How do you hold on to a surface that changes character every few residues? That is the problem posed by this site on a MerR family transcriptional regulator from Bacillaceae, whose relatives are DNA-binding proteins that switch genes on or off. One part of the site is acidic, with D25 and D26 at the end of a helix. Next comes a loop, S28 to P33, which offers polar backbone, the acid E29 and the greasy faces of F31 and P33, with L40 close by. Across from these, R69, K73 and K80 bring positive charge. A binder has to answer acid, base and grease within a small area.

The binder is a nanobody, a single antibody domain that reaches its target mainly through three loops, CDR1, CDR2 and CDR3. Structures and effects alike are computed from modelled interfaces, not measured in an experiment. Residues are numbered straight along each chain, not by an antibody scheme.

Target sequence: MHYYTKSQLAKKCNMPESTLHNRLDDFSEYFSPIEVNNQLYYKERDTYKLRVIQGMRTTKPAHSTSEIRKVLKEINKDFKKLDELEQFLNKIK

Starting binder: QVQLQESGGGLVQPGGSLRLSCAASGTSLLTGSNGWYRQAPGKERELVASIDRYGSLNYAESVEGRFTISRDNVKNTLYLQMNSLKPEDTAMYYCRDGRTFSWGQGTQVTVSS

Folding the sequences together gives this model.
Amino acid sequence: MHYYTKSQLAKKCNMPESTLHNRLDDFSEYFSPIEVNNQLYYKERDTYKLRVIQGMRTTKPAHSTSEIRKVLKEINKDFKKLDELEQFLNKIK
Amino acid sequence: QVQLQESGGGLVQPGGSLRLSCAASGTSLLTGSNGWYRQAPGKERELVASIDRYGSLNYAESVEGRFTISRDNVKNTLYLQMNSLKPEDTAMYYCRDGRTFSWGQGTQVTVSS
């Protein structure tokens, strides 16, 4: 699994670092970065969640926090299902 | 360094109440989306409740209407009031700082007759 700093994630999302910080801060319950040497690292798949947040916040009218939470919860459920499928495939190799 | 200290867990009968506390140092609970998570044996850790910097609350469906998250900005402490407890609420309860993603040690809640 490939991991990225907050700065690298901002570049991948075409998002100012300050905006990315606020999105992570506001929706932190849907992210699980790892800490190495006092630095947080995020997964590549976290870019999908950040792009969804940004997209939903920039519609007119903007989507509510509650609507965004529902979508993020479903995205994490889908990622969990993919992880379970991957684990199963590794077992039958 | 960020430290989170949970307390208030214990053994309680169904229908009972508990109040969990999370005292924070090295970070502020005024910022970030901070919350309570729980992990039952054999299950993944799941969100129970969170509160963001604007005061917006987020509850798991299974605890909605029974649990109340709050924070005391002066004491830098996060609370979880748990009412109408059910055996399904049995788990290790963890506090998480949403800014640093730091975890506390956990406090056990056991609901059993």

In the starting model, the binder's S33 (CDR1) hydrogen-bonds with the target's D25, S28 and E29, and its R53 (CDR2) forms salt bridges with D25 and D26. R96 (CDR3) hydrogen-bonds to the loop's backbone, while F101 (CDR3) sits against S28, F31, P33 and L40. Each step below changes two binder residues in the running best.

### Step 1: S33->M/R96->T

S33 is the CDR1 serine that bonds with D25, S28 and E29 of the target. R96, in CDR3, uses its side chain to hydrogen-bond to the backbone of the target's S28 and F31. So if I introduce S33->M/R96->T, does binding go down? Yes, it is predicted to drop, and by a lot, so the starting design remains the running best. The model no longer settles on a clear arrangement for either new residue. A likely reason is lost polarity and reach: methionine cannot replace serine's hydroxyl, and threonine is much shorter than arginine. The two effects can't be separated here.

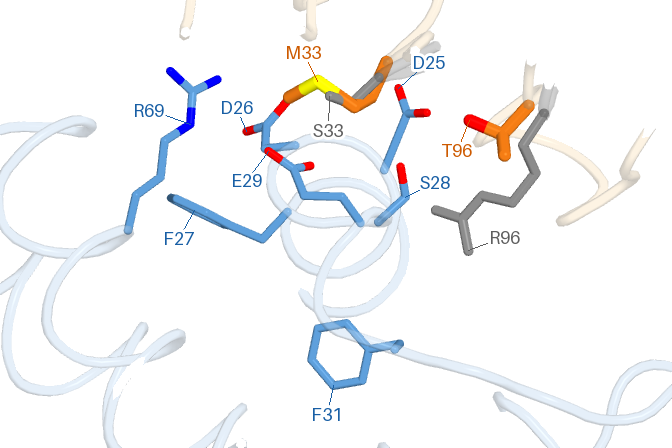
Close-up of S33->M/R96->T, with the old side chains in gray, the new ones in orange and target residues including D25, S28, E29 and F31 in blue. Each close-up shows one of several predicted models, with close polar atoms joined by dashes; a bond that most other predictions lack is treated as absent in the text.

### Step 2: L29->S/L57->M

L29 lies in CDR1 and has no steady contact with the target. L57, in CDR2, hydrogen-bonds to the target's R69 through its backbone. Would you expect L29->S/L57->M to loosen this binder's hold on the target? No, the prediction is that it tightens it, and this pair becomes the running best. Yet M57 makes only a light contact with R69, and S29 still touches nothing steadily. Meanwhile the binder's S33 shifts: it now packs on D25 and bonds with D25 and S28, but no longer with E29. These contacts don't clearly explain the gain, and neither mutation can claim it alone.

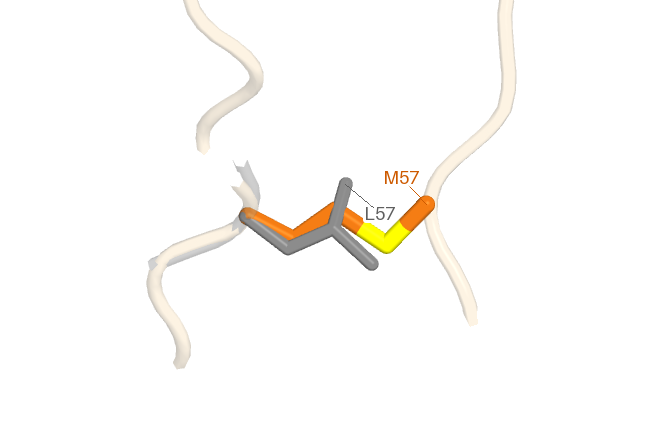
Close-up of L57->M, where no target residue is close enough to be drawn.

### Step 3: R99->K/F101->W

Both residues are in CDR3. R99 lies against the target's D25, and F101 fills a greasy patch formed by S28, F31, P33, L40 and Y42. Good or bad for binding: R99->K/F101->W? Bad, and severely so by the model's reckoning; the running best is unchanged. K99 keeps its place against D25, while W101 still meets F31, P33 and L40 but loses S28 and Y42. Tryptophan is bulkier than phenylalanine, so it may fit this patch less well, though the change at 99 could also contribute.

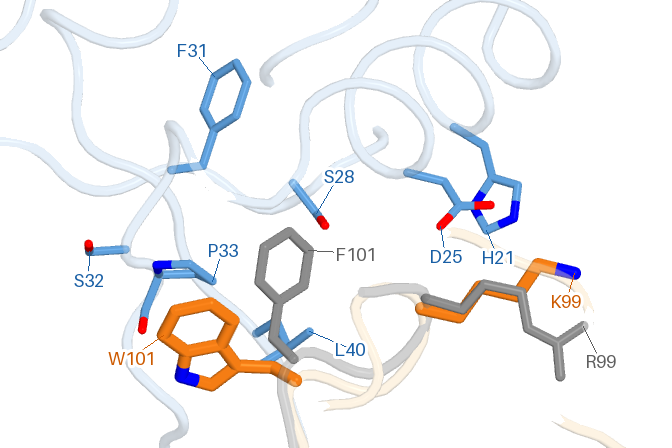
Close-up of F101->W/R99->K, with target residues including D25, F31, P33 and L40.

### Step 4: G32->K/G98->N

Here two glycines gain side chains. G32, in CDR1, lightly touches the target's D25; G98, in CDR3, brushes L24, D25 and S28. Lysine would bring a positive charge near an acid, which sounds inviting. In which direction does G32->K/G98->N push binding? Downward, and steeply, according to the prediction, so the pair is not kept. Neither new residue has a dependable position in the model. Perhaps there is too little room for added bulk where the glycines sit, and an attractive charge doesn't make up for it.

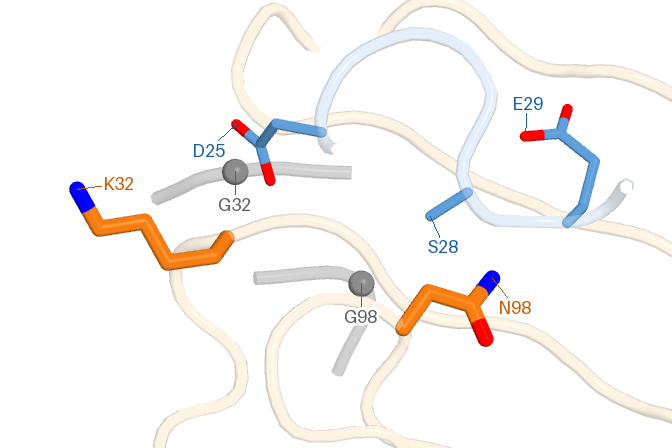
Close-up of G98->N/G32->K, with the target's D25, S28 and E29.

### Step 5: R53->K/T100->Y

R53, in CDR2, now forms its salt bridge with the target's D26. T100, in CDR3, only grazes L40. Lysine keeps the positive charge at 53, while tyrosine adds a large ring at 100. So if I introduce R53->K/T100->Y, does binding go down? Yes, a large drop is predicted, and the running best stands. The contacts of K53 and Y100 can't be read with any confidence. Keeping the charge at 53 is evidently not enough to save this pair, but whether the shorter reach of lysine or the bulk of tyrosine is to blame remains open.

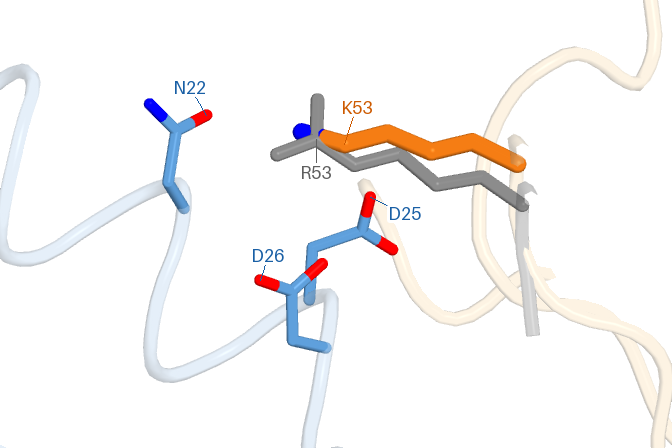
Close-up of R53->K, with the target's N22, D25 and D26.

### Step 6: L30->S/F101->M

L30 is a CDR1 residue without steady target contact. F101 is the CDR3 ring sitting on S28, F31, P33, L40 and Y42. Would you expect L30->S/F101->M to loosen this binder's hold on the target? No, it is expected to tighten it, and the pair is carried forward. M101 keeps S28, P33 and L40, gains L24, and gives up its contact with F31 and Y42. Methionine is greasy but flexible, which may help it settle among these residues. S30 still has no steady contact, though its share in the gain isn't tested separately. Elsewhere, the backbone of the binder's R99 gains a hydrogen bond to D25.

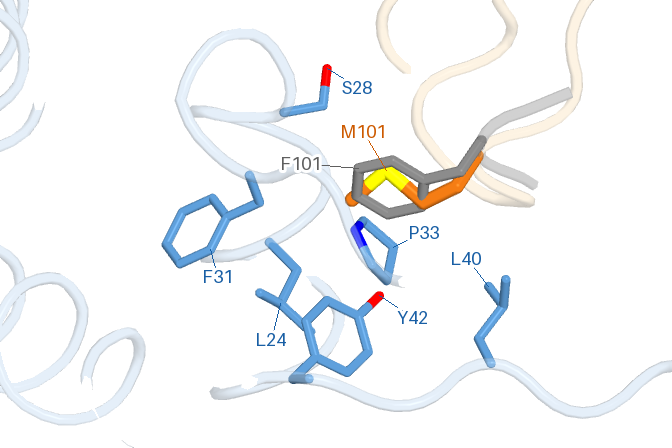
Close-up of F101->M, with target residues including L24, S28, F31, P33 and L40.

### Step 7: Y54->H/M101->F

Y54, in CDR2, lightly touches the target's D26. M101 packs on L24, S28, P33 and L40, and this step returns it to phenylalanine. Good or bad for binding: Y54->H/M101->F? Bad, in the model's view, though the loss is smaller than the steep ones seen so far. The running best keeps Y54 and M101. F101 regains F31 but loses L24, and H54 touches D26 no more firmly than tyrosine did. The binder's R99 also loses its contacts with D25. The result fits a preference for methionine at 101, without proving it, since Y54 changed too.

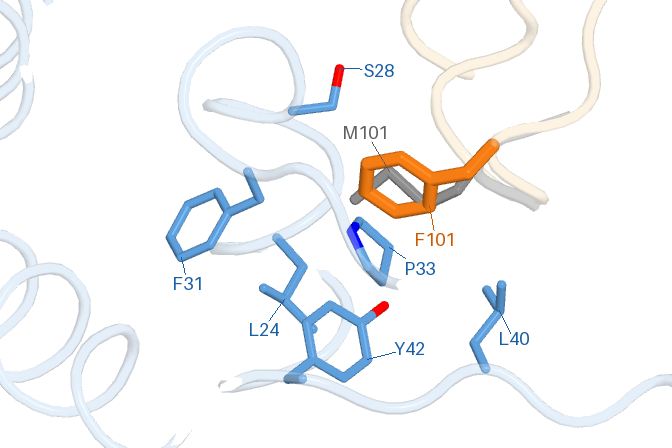
Close-up of M101->F, with target residues including L24, F31, P33 and L40.

### Step 8: S56->F/R99->I

S56, in CDR2, hydrogen-bonds to the target's R69. R99, in CDR3, packs on D25 and also bonds to it through its backbone. In which direction does S56->F/R99->I push binding? Downward, with a large predicted loss, so both original residues stay. The model gives no trustworthy placement for F56 or I99. The likely cost is polar: phenylalanine can't offer R69 a side-chain hydrogen bond, and isoleucine brings no positive charge to D25.

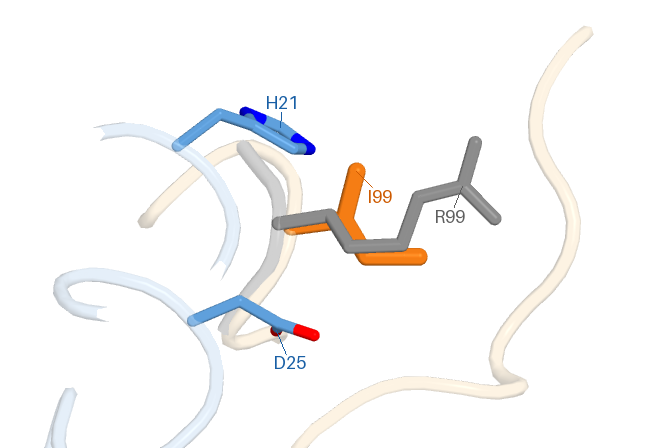
Close-up of R99->I, with the target's H21 and D25.

### Step 9: S33->D/S56->R

S33 now bonds to the target's D25 through both backbone and side chain, and its side chain also reaches S28. S56 still hydrogen-bonds to R69. The step adds a negative charge at one site and a positive charge at the other. So if I introduce S33->D/S56->R, does binding go down? Yes, far down, the model predicts, and neither mutation is retained. No reliable contacts emerge for D33 or R56. Like charges offer a plausible reason: aspartate would face D25, and arginine would face R69.

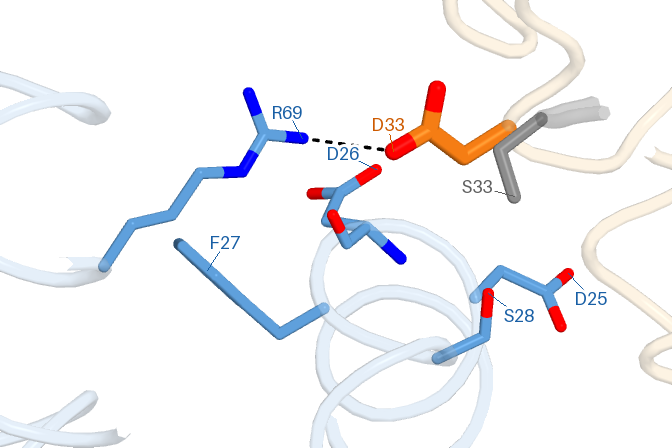
Close-up of S33->D, with target residues including D25, D26 and S28.

### Step 10: D52->Q/R53->D

These neighbors sit in CDR2. D52 lightly touches the target's D26 and R69. R53 forms a salt bridge with D26, and also packs on and hydrogen-bonds to N22. Would you expect D52->Q/R53->D to loosen this binder's hold on the target? Yes, it is predicted to loosen it greatly, and the running best stays put. Neither replacement finds a well-defined place. Reversing the charge at 53 would set acid against D26, a probable source of repulsion, but the change at 52 can't be judged on its own.

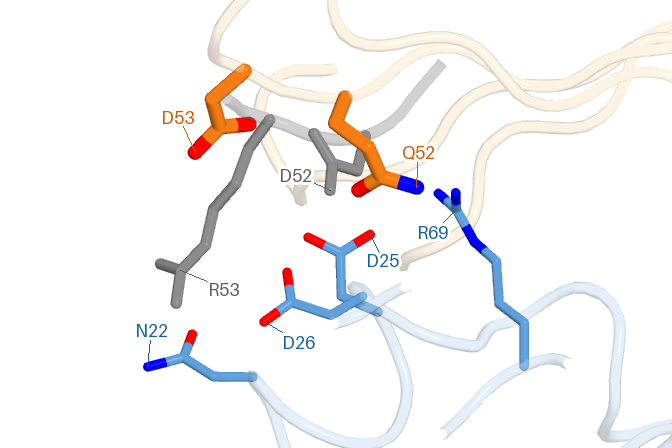
Close-up of R53->D/D52->Q laid onto the earlier design's pose, with the target's N22, D25, D26 and R69.

### Step 11: N58->D/G98->K

N58, in CDR2, hydrogen-bonds to the target's E29 and Y30 and packs on R69. G98, in CDR3, makes slight contact with D25 and S28. Both mutations bring charge toward an oppositely charged neighbor. Good or bad for binding: N58->D/G98->K? Bad, and by a wide margin in the prediction, so the pair is dropped. This time the new contacts can be seen: D58 forms a salt bridge with K73, and K98 packs on D25. But D58 loses E29, perhaps because two acids repel, and the binder's S33 loses its hydrogen bonds to D25. A new salt bridge does not guarantee a better interface.

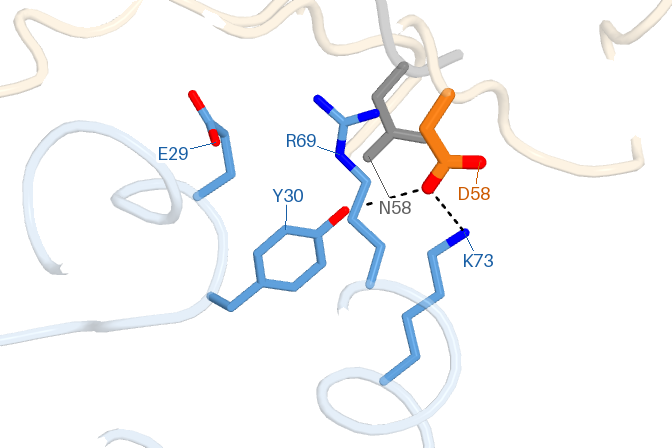
Close-up of N58->D, with the target's E29, Y30, R69 and K73.

### Step 12: N58->R/G98->L

The same two positions change again, from the same starting residues. N58 still links to E29 and Y30 and rests on R69, and G98 still lies lightly by D25 and S28. Arginine could appeal to E29, but R69 and K73 are also near. In which direction does N58->R/G98->L push binding? Downward again, and far, by the model's estimate; the running best is untouched. R58 and L98 have no settled contacts. Repulsion between R58 and the target's basic residues is one likely cause, with added bulk at 98 another.

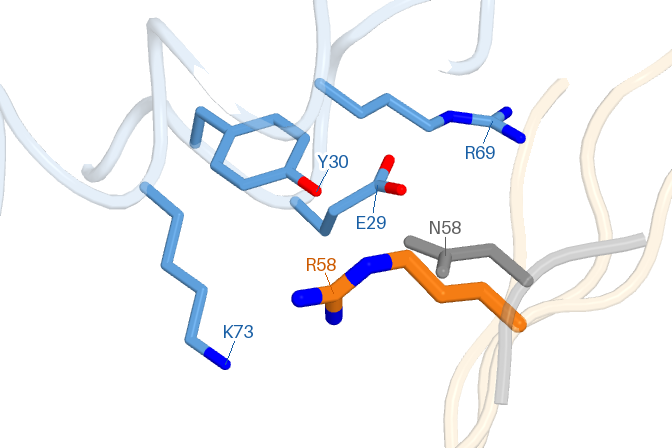
Close-up of N58->R, with the target's E29, Y30, R69 and K73.

### Step 13: R96->H/R99->L

Two CDR3 arginines change together. R96 hydrogen-bonds to the backbone of the target's S28 and F31; R99 packs on D25 and bonds to it through its own backbone. So if I introduce R96->H/R99->L, does binding go down? Yes, the predicted fall is large, and both arginines remain. The modelled contacts of H96 and L99 are too uncertain to interpret. Histidine is shorter than arginine and leucine carries no charge, so both lose something that the site seems to use.

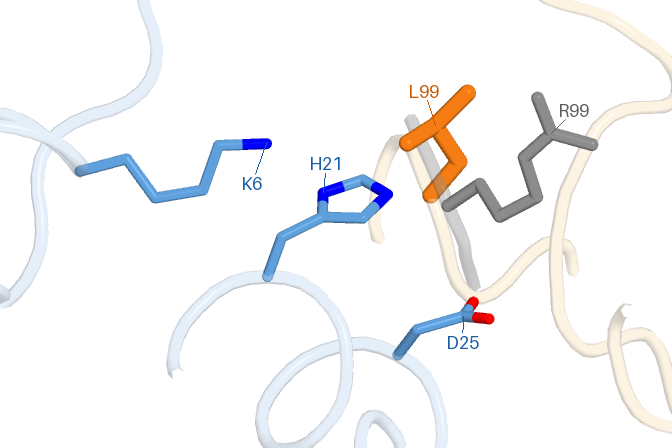
Close-up of R99->L, with the target's K6, H21 and D25.

### Step 14: M57->T/M101->L

M57, in CDR2, hydrogen-bonds to the target's R69 through its backbone. M101, in CDR3, packs on L24, S28, P33 and L40. Leucine would keep position 101 greasy. Would you expect M57->T/M101->L to loosen this binder's hold on the target? Yes, considerably, if the model is right, so both methionines stay. It offers no secure position for T57 or L101. Greasiness at 101 is not sufficient to rescue the pair, but the contacts don't show which mutation does the harm.

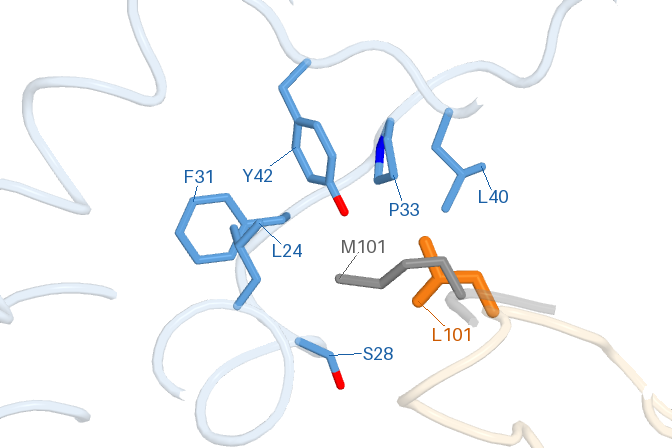
Close-up of M101->L, with target residues including L24, S28, P33 and L40.

### Step 15: Y54->P/N58->Y

Y54 lightly touches the target's D26 from CDR2. Farther along, N58 hydrogen-bonds to E29 and Y30 and packs on R69. Good or bad for binding: Y54->P/N58->Y? Bad; the computed loss is large, and the running best carries on as before. P54 and Y58 can't be placed with confidence. Tyrosine is much larger than asparagine and may not fit between E29, Y30 and R69, while proline's rigidity could disturb the loop. Either might matter.

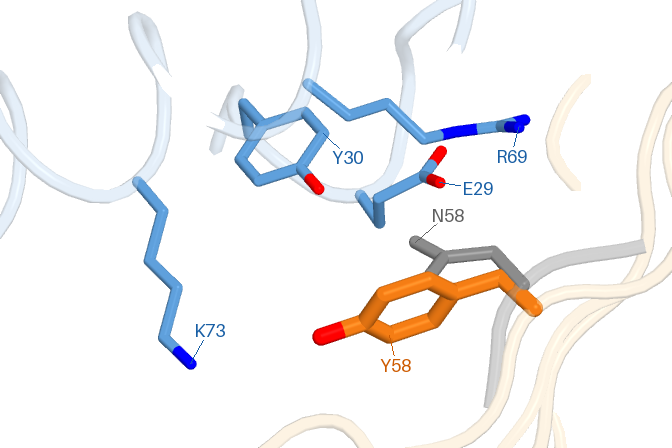
Close-up of N58->Y, with the target's E29, Y30, R69 and K73.

### Step 16: G32->N/S33->Y

These are CDR1 neighbors. G32 lightly touches the target's D25, while S33 packs on D25 and hydrogen-bonds to both D25 and S28. Tyrosine keeps a hydroxyl, but on a large ring. In which direction does G32->N/S33->Y push binding? Downward, and sharply, in the prediction, so glycine and serine are kept. No firm contacts can be assigned to N32 or Y33. Both replacements are larger, and crowding against D25 is a reasonable suspicion.

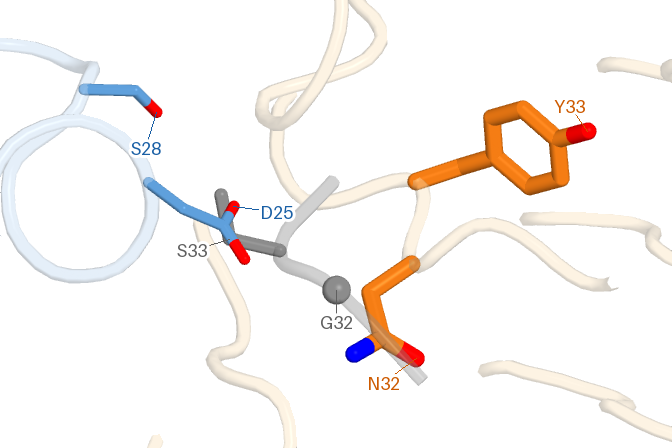
Close-up of S33->Y/G32->N laid onto the earlier design's pose, with the target's D25 and S28.

### Step 17: N34->Q/D52->N

N34, at the end of CDR1, has no steady target contact. D52, in CDR2, lightly touches the target's D26 and R69. Asparagine is close in size to aspartate but lacks its charge. So if I introduce N34->Q/D52->N, does binding go down? No, it is predicted to go up, and this pair becomes the running best. N52 still lies lightly by D26 and R69 and now reaches T65 too, while Q34 makes no steady contact. Removing a negative charge near D26 may ease repulsion, but the part played by Q34 is unknown.

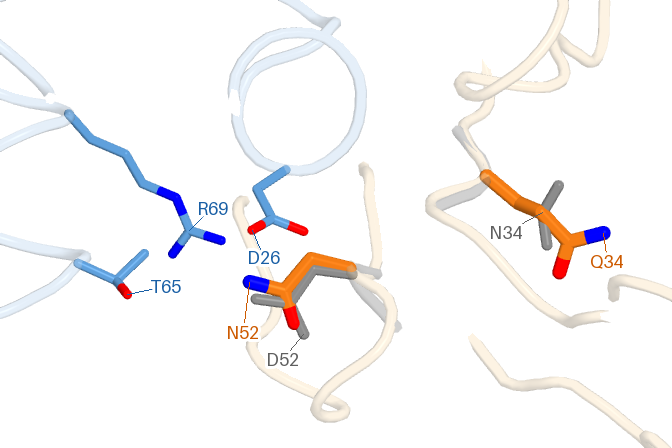
Close-up of D52->N/N34->Q, with the target's D26, T65 and R69.

### Step 18: S33->D/N52->Q

S33 still holds D25 and S28 with its hydrogen bonds. N52 lightly touches D26, T65 and R69, and glutamine would lengthen it while keeping it neutral. Would you expect S33->D/N52->Q to loosen this binder's hold on the target? Yes, the model expects a much looser hold, and the running best survives. D33 and Q52 have no clear place. An acid at 33 would again face D25, so repulsion is a fair guess, though the longer side chain at 52 may add to the trouble.

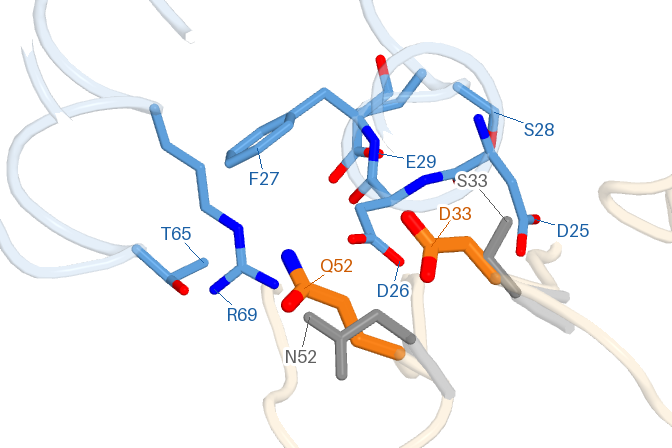
Close-up of S33->D/N52->Q laid onto the earlier design's pose, with target residues including D25, D26, S28, T65 and R69.

### What this target wants from a binder

The best design overall is the one from step 17, predicted to bind far better than the start. It carries L29->S, L30->S, N34->Q, D52->N, L57->M and F101->M.

Final design: QVQLQESGGGLVQPGGSLRLSCAASGTSSSTGSQGWYRQAPGKERELVASINRYGSMNYAESVEGRFTISRDNVKNTLYLQMNSLKPEDTAMYYCRDGRTMSWGQGTQVTVSS

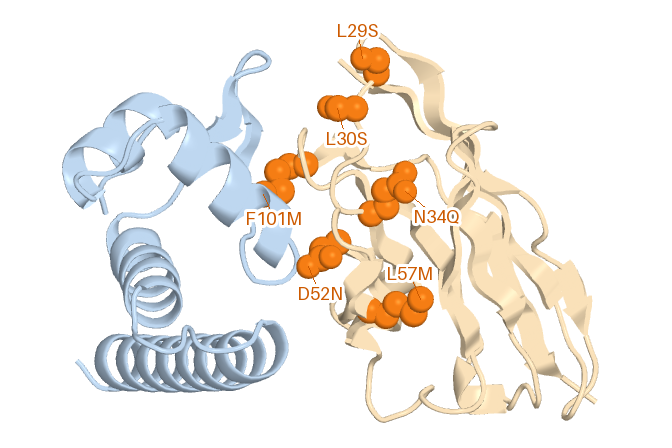
The whole final complex, with the target in pale blue, the binder in pale orange and the side chains that differ from the start as orange spheres.

What do the predictions favor? Facing the target's D25 and S28, they favor a small, polar serine at 33; methionine, aspartate and tyrosine all came with large losses. Facing the acids, they favor arginine at 53 and 99. Lysine in either place was part of a losing pair, so positive charge alone may not be enough. Arginine at 96, which holds the backbone of S28 and F31, also looks worth keeping.

Near E29, Y30 and R69, the best choice so far is a neutral, medium-sized asparagine at 58, since acid, base and a large ring all fared badly there. Serine at 56 suits R69 better than phenylalanine or arginine seems to. At 52, asparagine appears in the best design, while glutamine appears only in losing pairs.

On the greasy patch by L24, P33 and L40, methionine at 101 is favored over phenylalanine, with tryptophan and leucine also in losing pairs. Glycine at 32 and 98 is best left alone, as every larger replacement came with a large loss.

Avoid, then, acids facing D25 and D26, extra positive charge beside R69, and bulk where the fit is close. Hold these lessons with some caution: every step changed two residues, so no position was tested entirely alone, and whether any of these designs really binds is still unknown.